# A nanobody against a bacterial DUF2442 domain-containing protein

The target is a DUF2442 domain-containing protein from bacteria, and the binder is a nanobody. Every structure and every binding effect described here is predicted in silico; none is measured.

Target: MPSLVAVSALPSYYLQVSYEDGTTGKVNLSHLVGQGVFSAWQDVSFFNQVKVGEFGELTWGQGIDLCPDALYLQLTGKSPEEVFPGSSLNSHA

Starting design: QVQLQESGGGLVQAGGSLRLSCAASGSTVRGNMVTWYRQAPGKQREWVATMTSDGRTFYASSVEGRFTLSRDNAKNTVYLQMNSLKPEDTAVYYCNLVVDLVSYWGQGTQVTVSS

Here is the predicted structure of the unmutated complex.
């Protein structure tokens, strides 16, 4: 999986992201605002503090994280086989 | 209100087995990505294994052939069966559930493998 290298907040609860493989994109998070822990995003200055965390995650701290791998798959439309290591695949489908 | 509870850790001798559980509430494990990570003292968190939303599984090379993910939808739980354990598998194991891009974490369960 390519690593997340940058994240920044944009207006209207979008994020701009960049990955080490040159992939860039935007994600809309407005549908989460006000739900549970995401009530904190009603303070836009807090939302704007998003950063790449210690483990490469998208984070606001305080347990508010997004998964960079799930976002990469959403932005690129790639299948998991294309992005995860060539580990054995246990069939269940 | 999504919550995860890991369990099943403990002390085991090298060559032994443990089964870790990640039980979820407030959302389902079915249809969502679940990942196990581990972190040994003084080291960075390491990816161990992922079950994708459609149930496919992927493993780090260090655990391939020894660890197996499975899911019980009725119990809303993902399992990590760990066989042929080695001292280097000693770590706190964390479960991560991804719902709509959002990561939810458990508190972790300690696995200690003695030589």
């Amino acid at each position: 999986m390519p690593s997340l290298v940058a994240v920044s907040a944009l207006p209207s609860y979008y994020l701009q992201v960049s990955y080490e493989d040159g992939t860039t994109g935007k994600v809309n998070l407005s549908h989460l605002v006000g739900q549970g822990v995401f009530s904190a995003w009603q303070d836009v200055s807090f939302f704007n503090q998003v950063k790449v965390g210690e483990f490469g995650e998208l984070t606001w701290g305080q347990g508010i994280d997004l998964c960079p791998d799930a976002l990469y798959l959403q932005l690129t439309g790639k299948s998991p086989e294309e992005v995860f290591p060539g580990s054995s695949l246990n069939s269940h489908a | 209100q999504v919550q995860l509870q890991e369990s099943g850790g403990g002390l085991v001798q090298a060559g032994g087995s443990l089964r870790l559980s990640c039980a979820a509430s407030g959302s389902t494990v079915r249809g969502n990505m679940v990942t196990w990570y581990r972190q040994a003292p003084g080291k960075q968190r390491e990816w161990v294994a992922t079950m994708t939303s459609d149930g496919r599984t992927f493993y780090a090379s260090s655990v391939e052939g020894r660890f197996t993910l499975s899911r019980d939808n009725a119990k809303n739980t993902v399992y990590l069966q760990m066989n042929s354990l080695k001292p280097e598998d000693t770590a706190v194991y964390y479960c991560n559930l991804v719902v709509d891009l959002v990561s939810y974490w458990g508190q972790g369960t300690q696995v200690t493998v003695s030589s």

Both chains are numbered sequentially from the first residue shown.

## How the starting design sits

CDR3 lies along the target's D65, L66 and C67. There the binder's L101 and S103 form backbone hydrogen bonds with C67 and D65. L101 also rests on the helix residues A70, L71 and Q74, V98 meets C67, V102 reaches F38 and L66, and D100 hydrogen-bonds to H31. CDR2 covers a second patch: the binder's T52, R56 and F58 meet the target's P80, with F58 extending to E81 and F84. T50 and the framework residue W47 also touch F84, while the framework's Q39 and R45 lean on F55.

## CDR3 beside D65 and C67

The first candidate carries S103H. In the starting design, the binder's S103 pairs through its backbone with the target's D65, and its side chain hydrogen-bonds to the backbone of C67. The candidate is a far poorer predicted binder, and the starting design stays the working design. The model gives H103 no dependable placement, so the contacts don't explain the drop; histidine's bulky, polar ring may simply suit this spot badly.

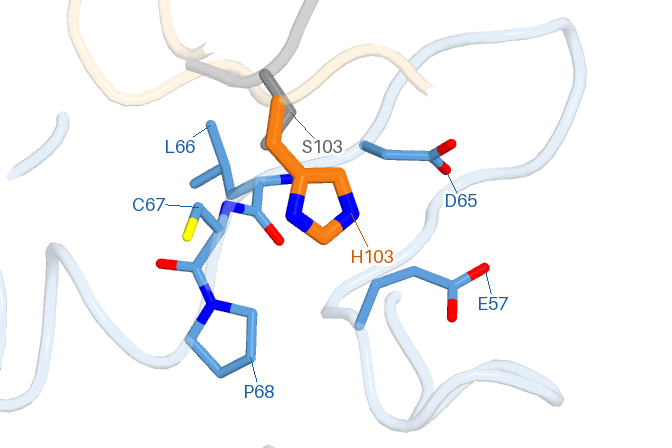
S103H beside the target's D65, L66 and C67, with the old side chain in gray, the new one in orange and the target's residues in blue. Throughout, dashed lines are the polar contacts of just the one model drawn; the text follows the consensus of the predictions, so the two can differ.

The next candidate combines T52L, G55K and S103M. The binder's T52 rests on the target's P80, G55 has no steady contact, and S103 has the bonds just described. This candidate is predicted to bind more tightly, and becomes the working design with all three substitutions. L52 stays on P80, K55 still finds no steady partner, and M103 keeps the backbone pairing with D65 while spreading onto L66 and C67. Contacts from M33 to A70, E64 to S88 and L101 to Q74 fall away. Methionine's added nonpolar surface is a plausible source of the gain, but the three changes arrive together and none can claim it.

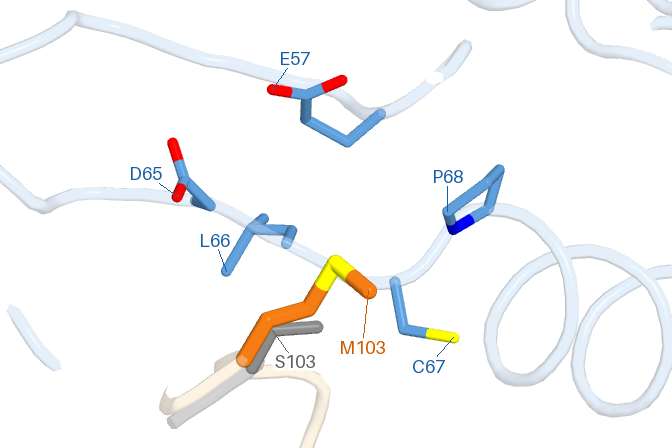
S103M beside the target's D65, L66 and C67.

M33K, R56E and M103I come next. The binder's M33 only grazes the target's C67, D69 and A70; R56 lies on P80 and E81 and forms a salt bridge with E81; M103 holds D65, L66 and C67. The trio is far less likely to bind, by the model, so the working design is unchanged. K33 gains a salt bridge with D69, and I103 keeps its predecessor's contacts and adds A93. Yet the binder shifts, and W47 and T50 lose F84. E56 now sits near E81 with the same negative charge, and that repulsion may contribute, though the substitutions can't be separated.

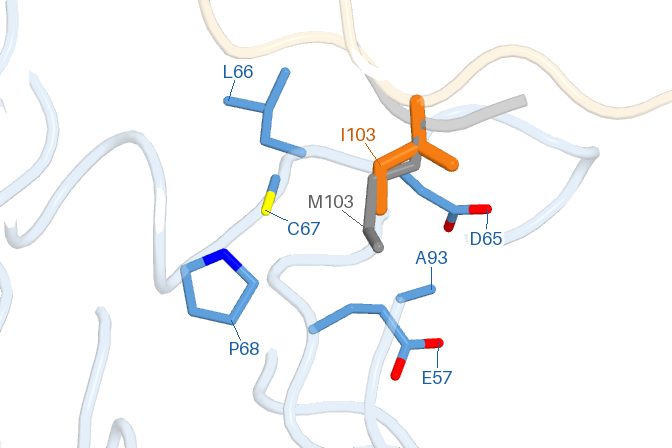
M103I beside the target's D65, L66, C67 and A93.

## From the A70 helix to the F84 loop

Another candidate carries V98G, D100S and L101I, all in CDR3. In the working design, the binder's V98 touches the target's C67, D100 makes slight contact with H31 and L32, and L101 pairs with the backbone of C67 while covering A70 and L71. The result is a far poorer predicted binder, and the working design stands. No reliable arrangement emerges for the three new residues. Glycine strips away valine's nonpolar side chain, which may hurt, but the share of each change is unknown.

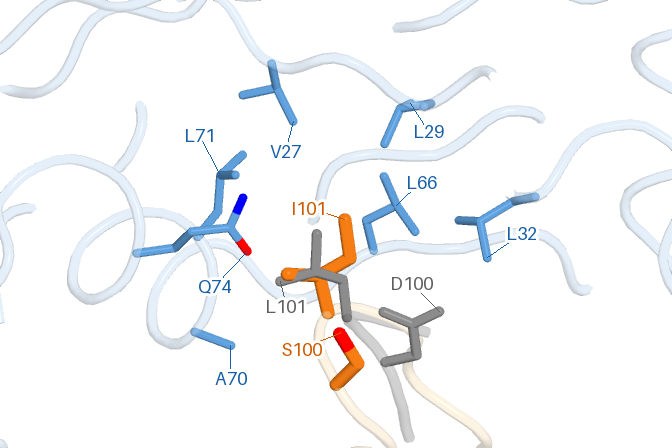
L101I and D100S near the target's L32, L66, A70, L71 and Q74.

L52V, F58M and M103W follow. The binder's L52 rests on the target's P80, F58 spans P80, E81 and F84, and M103 lines D65, L66 and C67. By the model, this candidate is far less likely to bind, and it is set aside. Its interface is too uncertain to read contacts from. Losing the aromatic ring at position 58 is one possible cause among three.

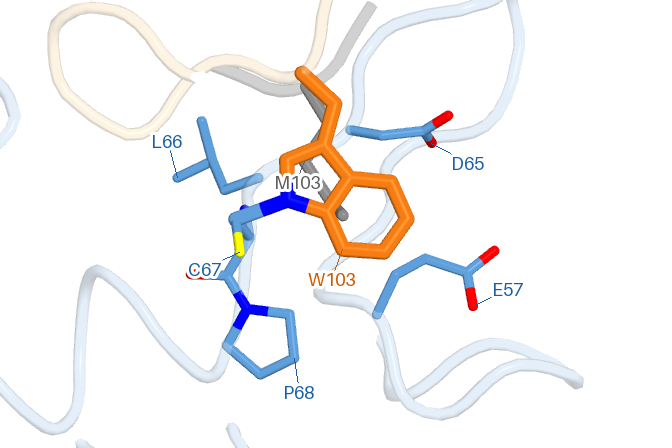
M103W beside the target's D65, L66 and C67.

The next set is F58V, Y59I and L101I. The binder's F58 covers the target's P80, E81 and F84, its neighbor Y59 has only a slight contact with P85, and L101 holds C67, A70 and L71. The set is predicted to bind much more weakly, leaving the working design in place. I101 keeps all of its predecessor's contacts and adds L66, while V58 retains only a faint brush with N90 and I59 has no steady contact. The binder shifts, and W47 and T50 come away from F84. The smaller side chain at 58 is the likelier culprit, though this remains an inference.

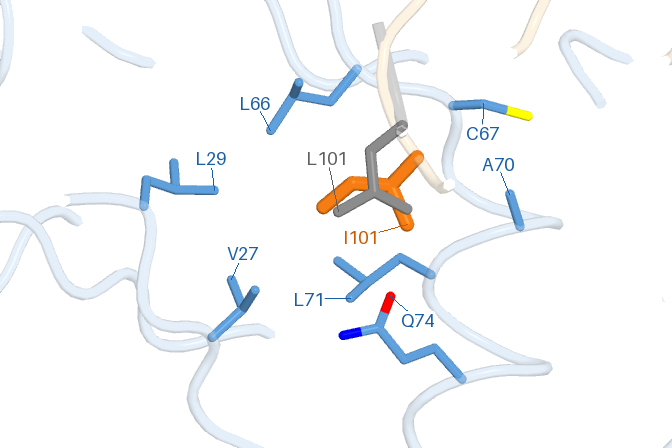
L101I near the target's L66, C67, A70 and L71.

F58A, V99I and M103S form another candidate. The binder's F58 and M103 have the contacts already given, and V99, in the middle of CDR3, has no steady contact with the target. This is a far poorer predicted binder and is not kept. Again the pose can't be trusted in detail. Alanine removes nearly all of the surface that phenylalanine offers P80 and F84, which may matter, but the combination hides each contribution.

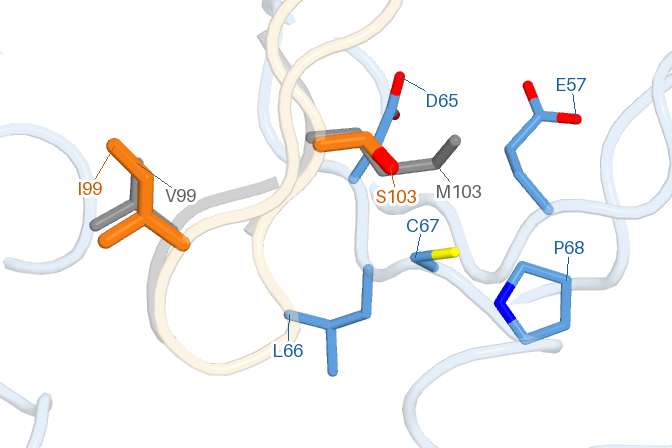
M103S and V99I near the target's D65, L66 and C67.

## Around F84 and D65

V99I is now tried alone, at a binder position that has no steady target contact. The candidate is predicted to bind about as well as the working design, which is retained. I99 finds no steady contact either, so a small increase in nonpolar size here probably has little to act on.

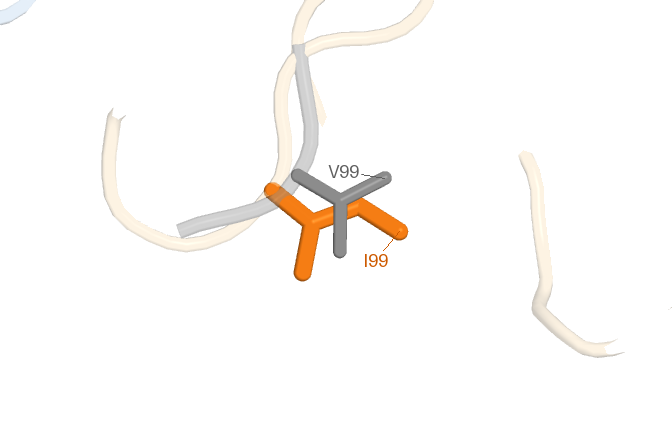
V99I in CDR3, with no target residue close enough to be drawn.

F58L, also alone, replaces the binder's ring over the target's P80, E81 and F84. The model predicts far weaker binding, and the working design holds. L58 keeps only F84. The binder shifts, W47 loses F84 and P85, T50 loses F84, and D54 comes near the like-charged E81. New contacts, including a backbone hydrogen bond between T57 and N90, don't make up for this. Leucine is nonpolar too, so the aromatic ring itself seems to matter.

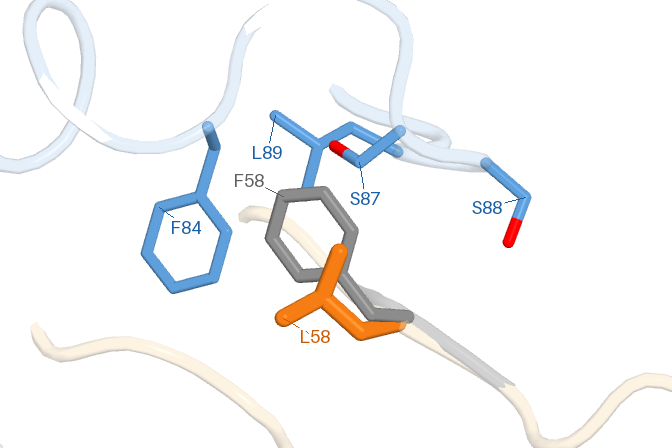
F58L near the target's F84, S87, S88 and L89, with the old binder laid onto the new pose.

M103S, on its own, returns position 103 to serine; the binder's methionine touches the target's D65, L66 and C67. This is a poorer predicted binder, so methionine stays. S103 keeps the backbone pairing with D65 and regains a side-chain hydrogen bond to the backbone of C67, and L101 recovers Q74. What goes is the side-chain contact with L66 and C67, suggesting that nonpolar coverage is worth more here than the extra hydrogen bond.

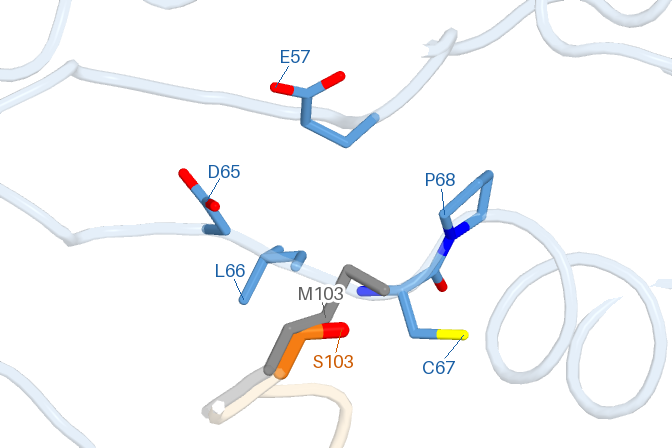
M103S beside the target's D65, L66 and C67.

T50N, F58Y and D100A are then combined. The binder's T50 touches the target's F84, F58 covers P80, E81 and F84, and D100 lightly meets H31 and L32. The candidate is far less likely to bind, by the model, and is dropped. The binder shifts: Y58 moves to P85 and G86, N50 has faint contact with S87 and N90, A100 barely meets A70, and W47 trades F84 and P85 for N90. Tyrosine keeps a ring but adds a polar hydroxyl, which may fit this patch less well; the other two changes could contribute.

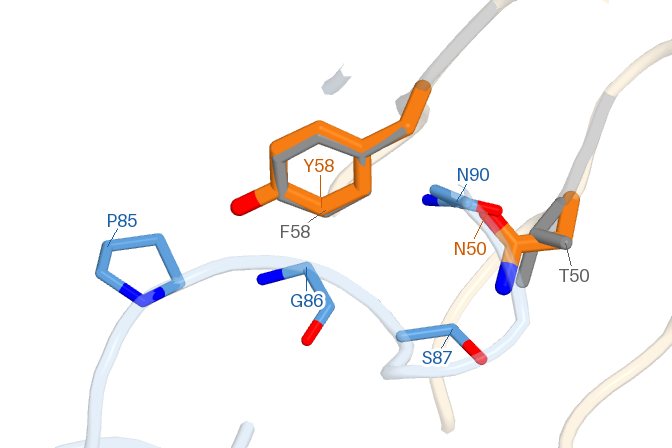
F58Y and T50N near the target's P85, G86, S87 and N90, with the old binder laid onto the new pose.

## Around P80 and H31

R56G is a single substitution in CDR2, where the binder's arginine contacts the target's P80 and E81 and forms a salt bridge with E81. The candidate is a better predicted binder and becomes the working design. G56 makes no steady contact, and F58 lets go of E81. Elsewhere, M33 regains A70, Y37 reaches L89 and W47 reaches G86. These additional contacts may outweigh the lost salt bridge.

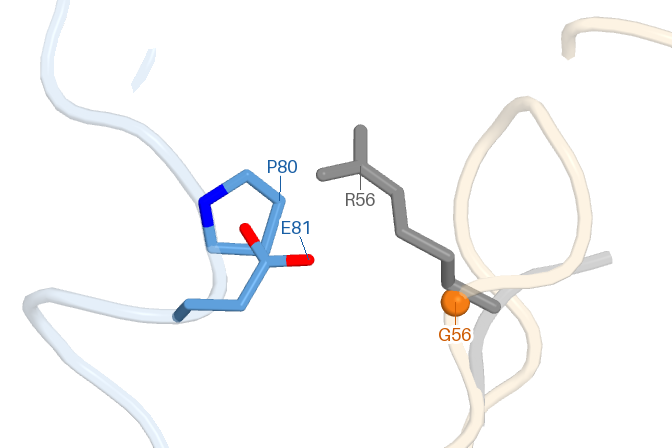
R56G near the target's P80 and E81.

L52W, D100Y and M103L come together next. The binder's L52 now touches the target's L73 and P80, D100 hydrogen-bonds to H31, and M103 covers D65, L66, C67 and L89. The trio is predicted to bind more weakly, and the working design remains. W52 and L103 reproduce the old contacts, and W105 gains F55 and a hydrogen bond to D65. Y100 still touches H31 but loses the hydrogen bond along with aspartate's negative charge, a possible reason for the decline.

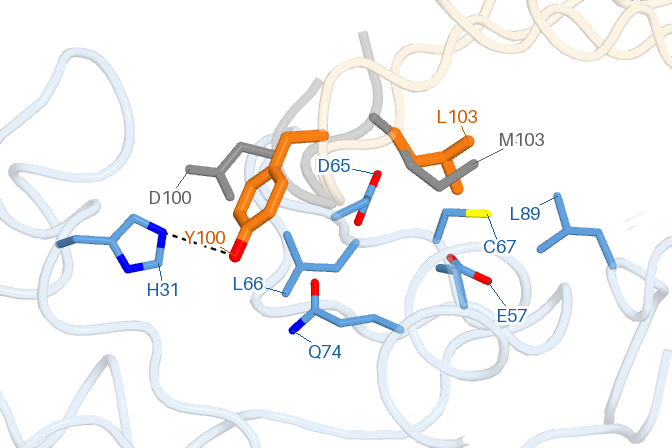
M103L and D100Y near the target's H31, D65, L66, C67 and L89.

R30S, L52V and M103S are tested as a set. The binder's R30, in CDR1, has no steady contact; L52 rests on the target's L73 and P80; M103 covers D65, L66, C67 and L89. The model sees no clear difference in binding, and the working design is kept. S30 remains without a contact, V52 keeps only P80, and S103 keeps only its backbone pairing with D65. The binder shifts, with F58 regaining E81 while Y37 and W47 lose contacts. The contacts don't explain why these losses cost so little.

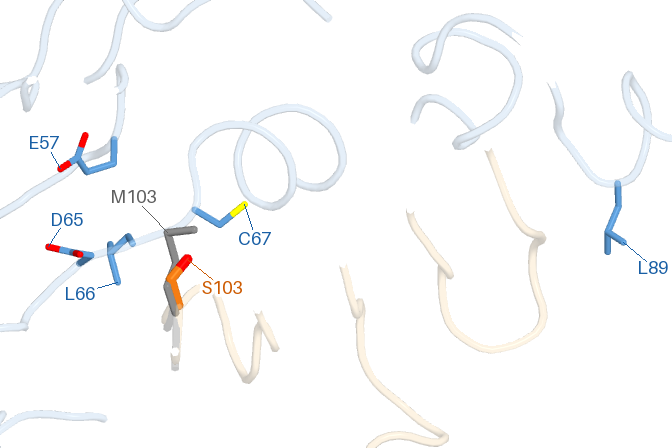
M103S beside the target's D65, L66, C67 and L89.

F58M, D100E and L101F form the following candidate. The binder's F58 lies on the target's P80 and F84, D100 hydrogen-bonds to H31, and L101 pairs with C67 and covers A70 and L71. This is a far poorer predicted binder and is rejected. The model can't settle where the new residues go. Loss of the ring at 58 may again play a part, but the other changes are not excluded.

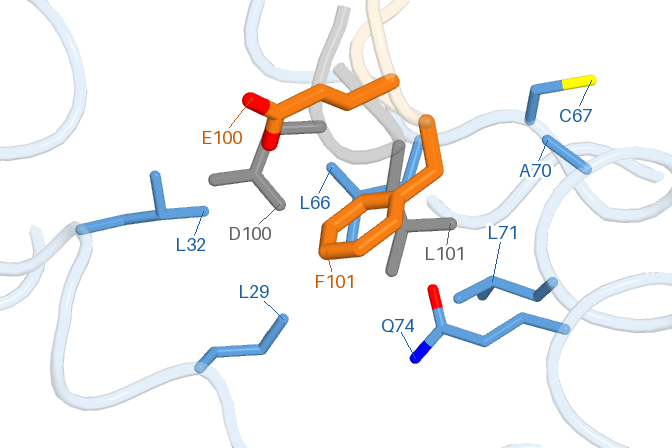
L101F and D100E near the target's L32, L66, C67, A70 and L71.

R30I, L52I and T57I are combined in CDR1 and CDR2. The binder's R30 and T57 have no steady contact, while L52 touches the target's L73 and P80. The candidate is more likely to bind, by the model, and all three substitutions enter the working design. I30 and I57 still lack steady contacts; I52 gives up L73, keeps P80 and gains F84. That nonpolar contact with F84 may help, but the gain belongs to the set.

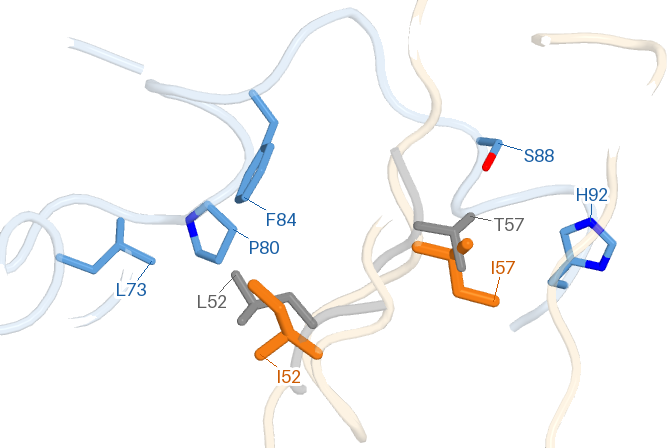
L52I and T57I near the target's L73, P80 and F84.

## The resulting interface

This working design is the overall best, and a far better predicted binder than the starting design. It differs by R30I, T52I, G55K, R56G, T57I and S103M.

Final design: QVQLQESGGGLVQAGGSLRLSCAASGSTVIGNMVTWYRQAPGKQREWVATMISDKGIFYASSVEGRFTLSRDNAKNTVYLQMNSLKPEDTAVYYCNLVVDLVMYWGQGTQVTVSS

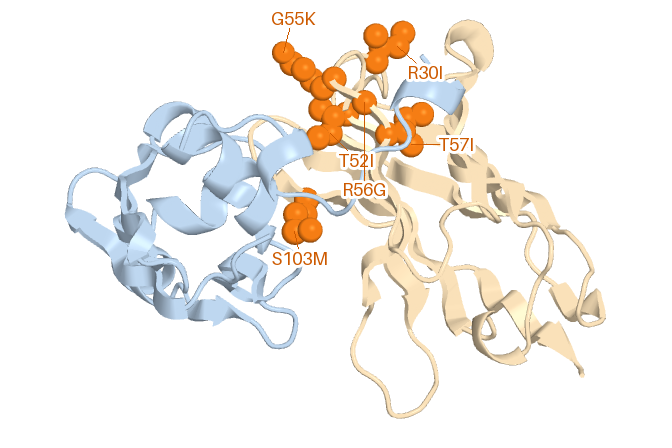
The whole complex, with the target in pale blue, the binder in pale orange and the side chains that differ from the start as orange spheres.

## What this target wants from a binder

The predictions favor an aromatic, nonpolar side chain at binder position 58, over the target's P80 and F84. Phenylalanine is the clear choice: leucine alone is far worse, and valine, alanine, methionine and tyrosine appear only in combinations that fall just as badly.

At 103, beside D65, L66 and C67, they favor methionine. Histidine alone is far worse than the original serine, and serine alone is worse than methionine, though one combination containing serine breaks even. Isoleucine, leucine and tryptophan appear only in losing sets. The backbone pairing with D65 survives in several poorer candidates, so it isn't enough by itself.

Position 52 seems to suit a mid-sized nonpolar side chain facing P80, with leucine and then isoleucine arriving in improved sets; neither is isolated. At 56, glycine beats arginine directly, and a negative charge near E81 is best avoided.

The safest course is to keep V98, D100 and L101, which serve C67, H31 and the A70 helix, since no set that changes them improves the prediction; their individual roles remain untested. Position 99 tolerates isoleucine but offers no gain. The changes at 30, 55 and 57 accompany improvements without steady contacts, so their value is still open.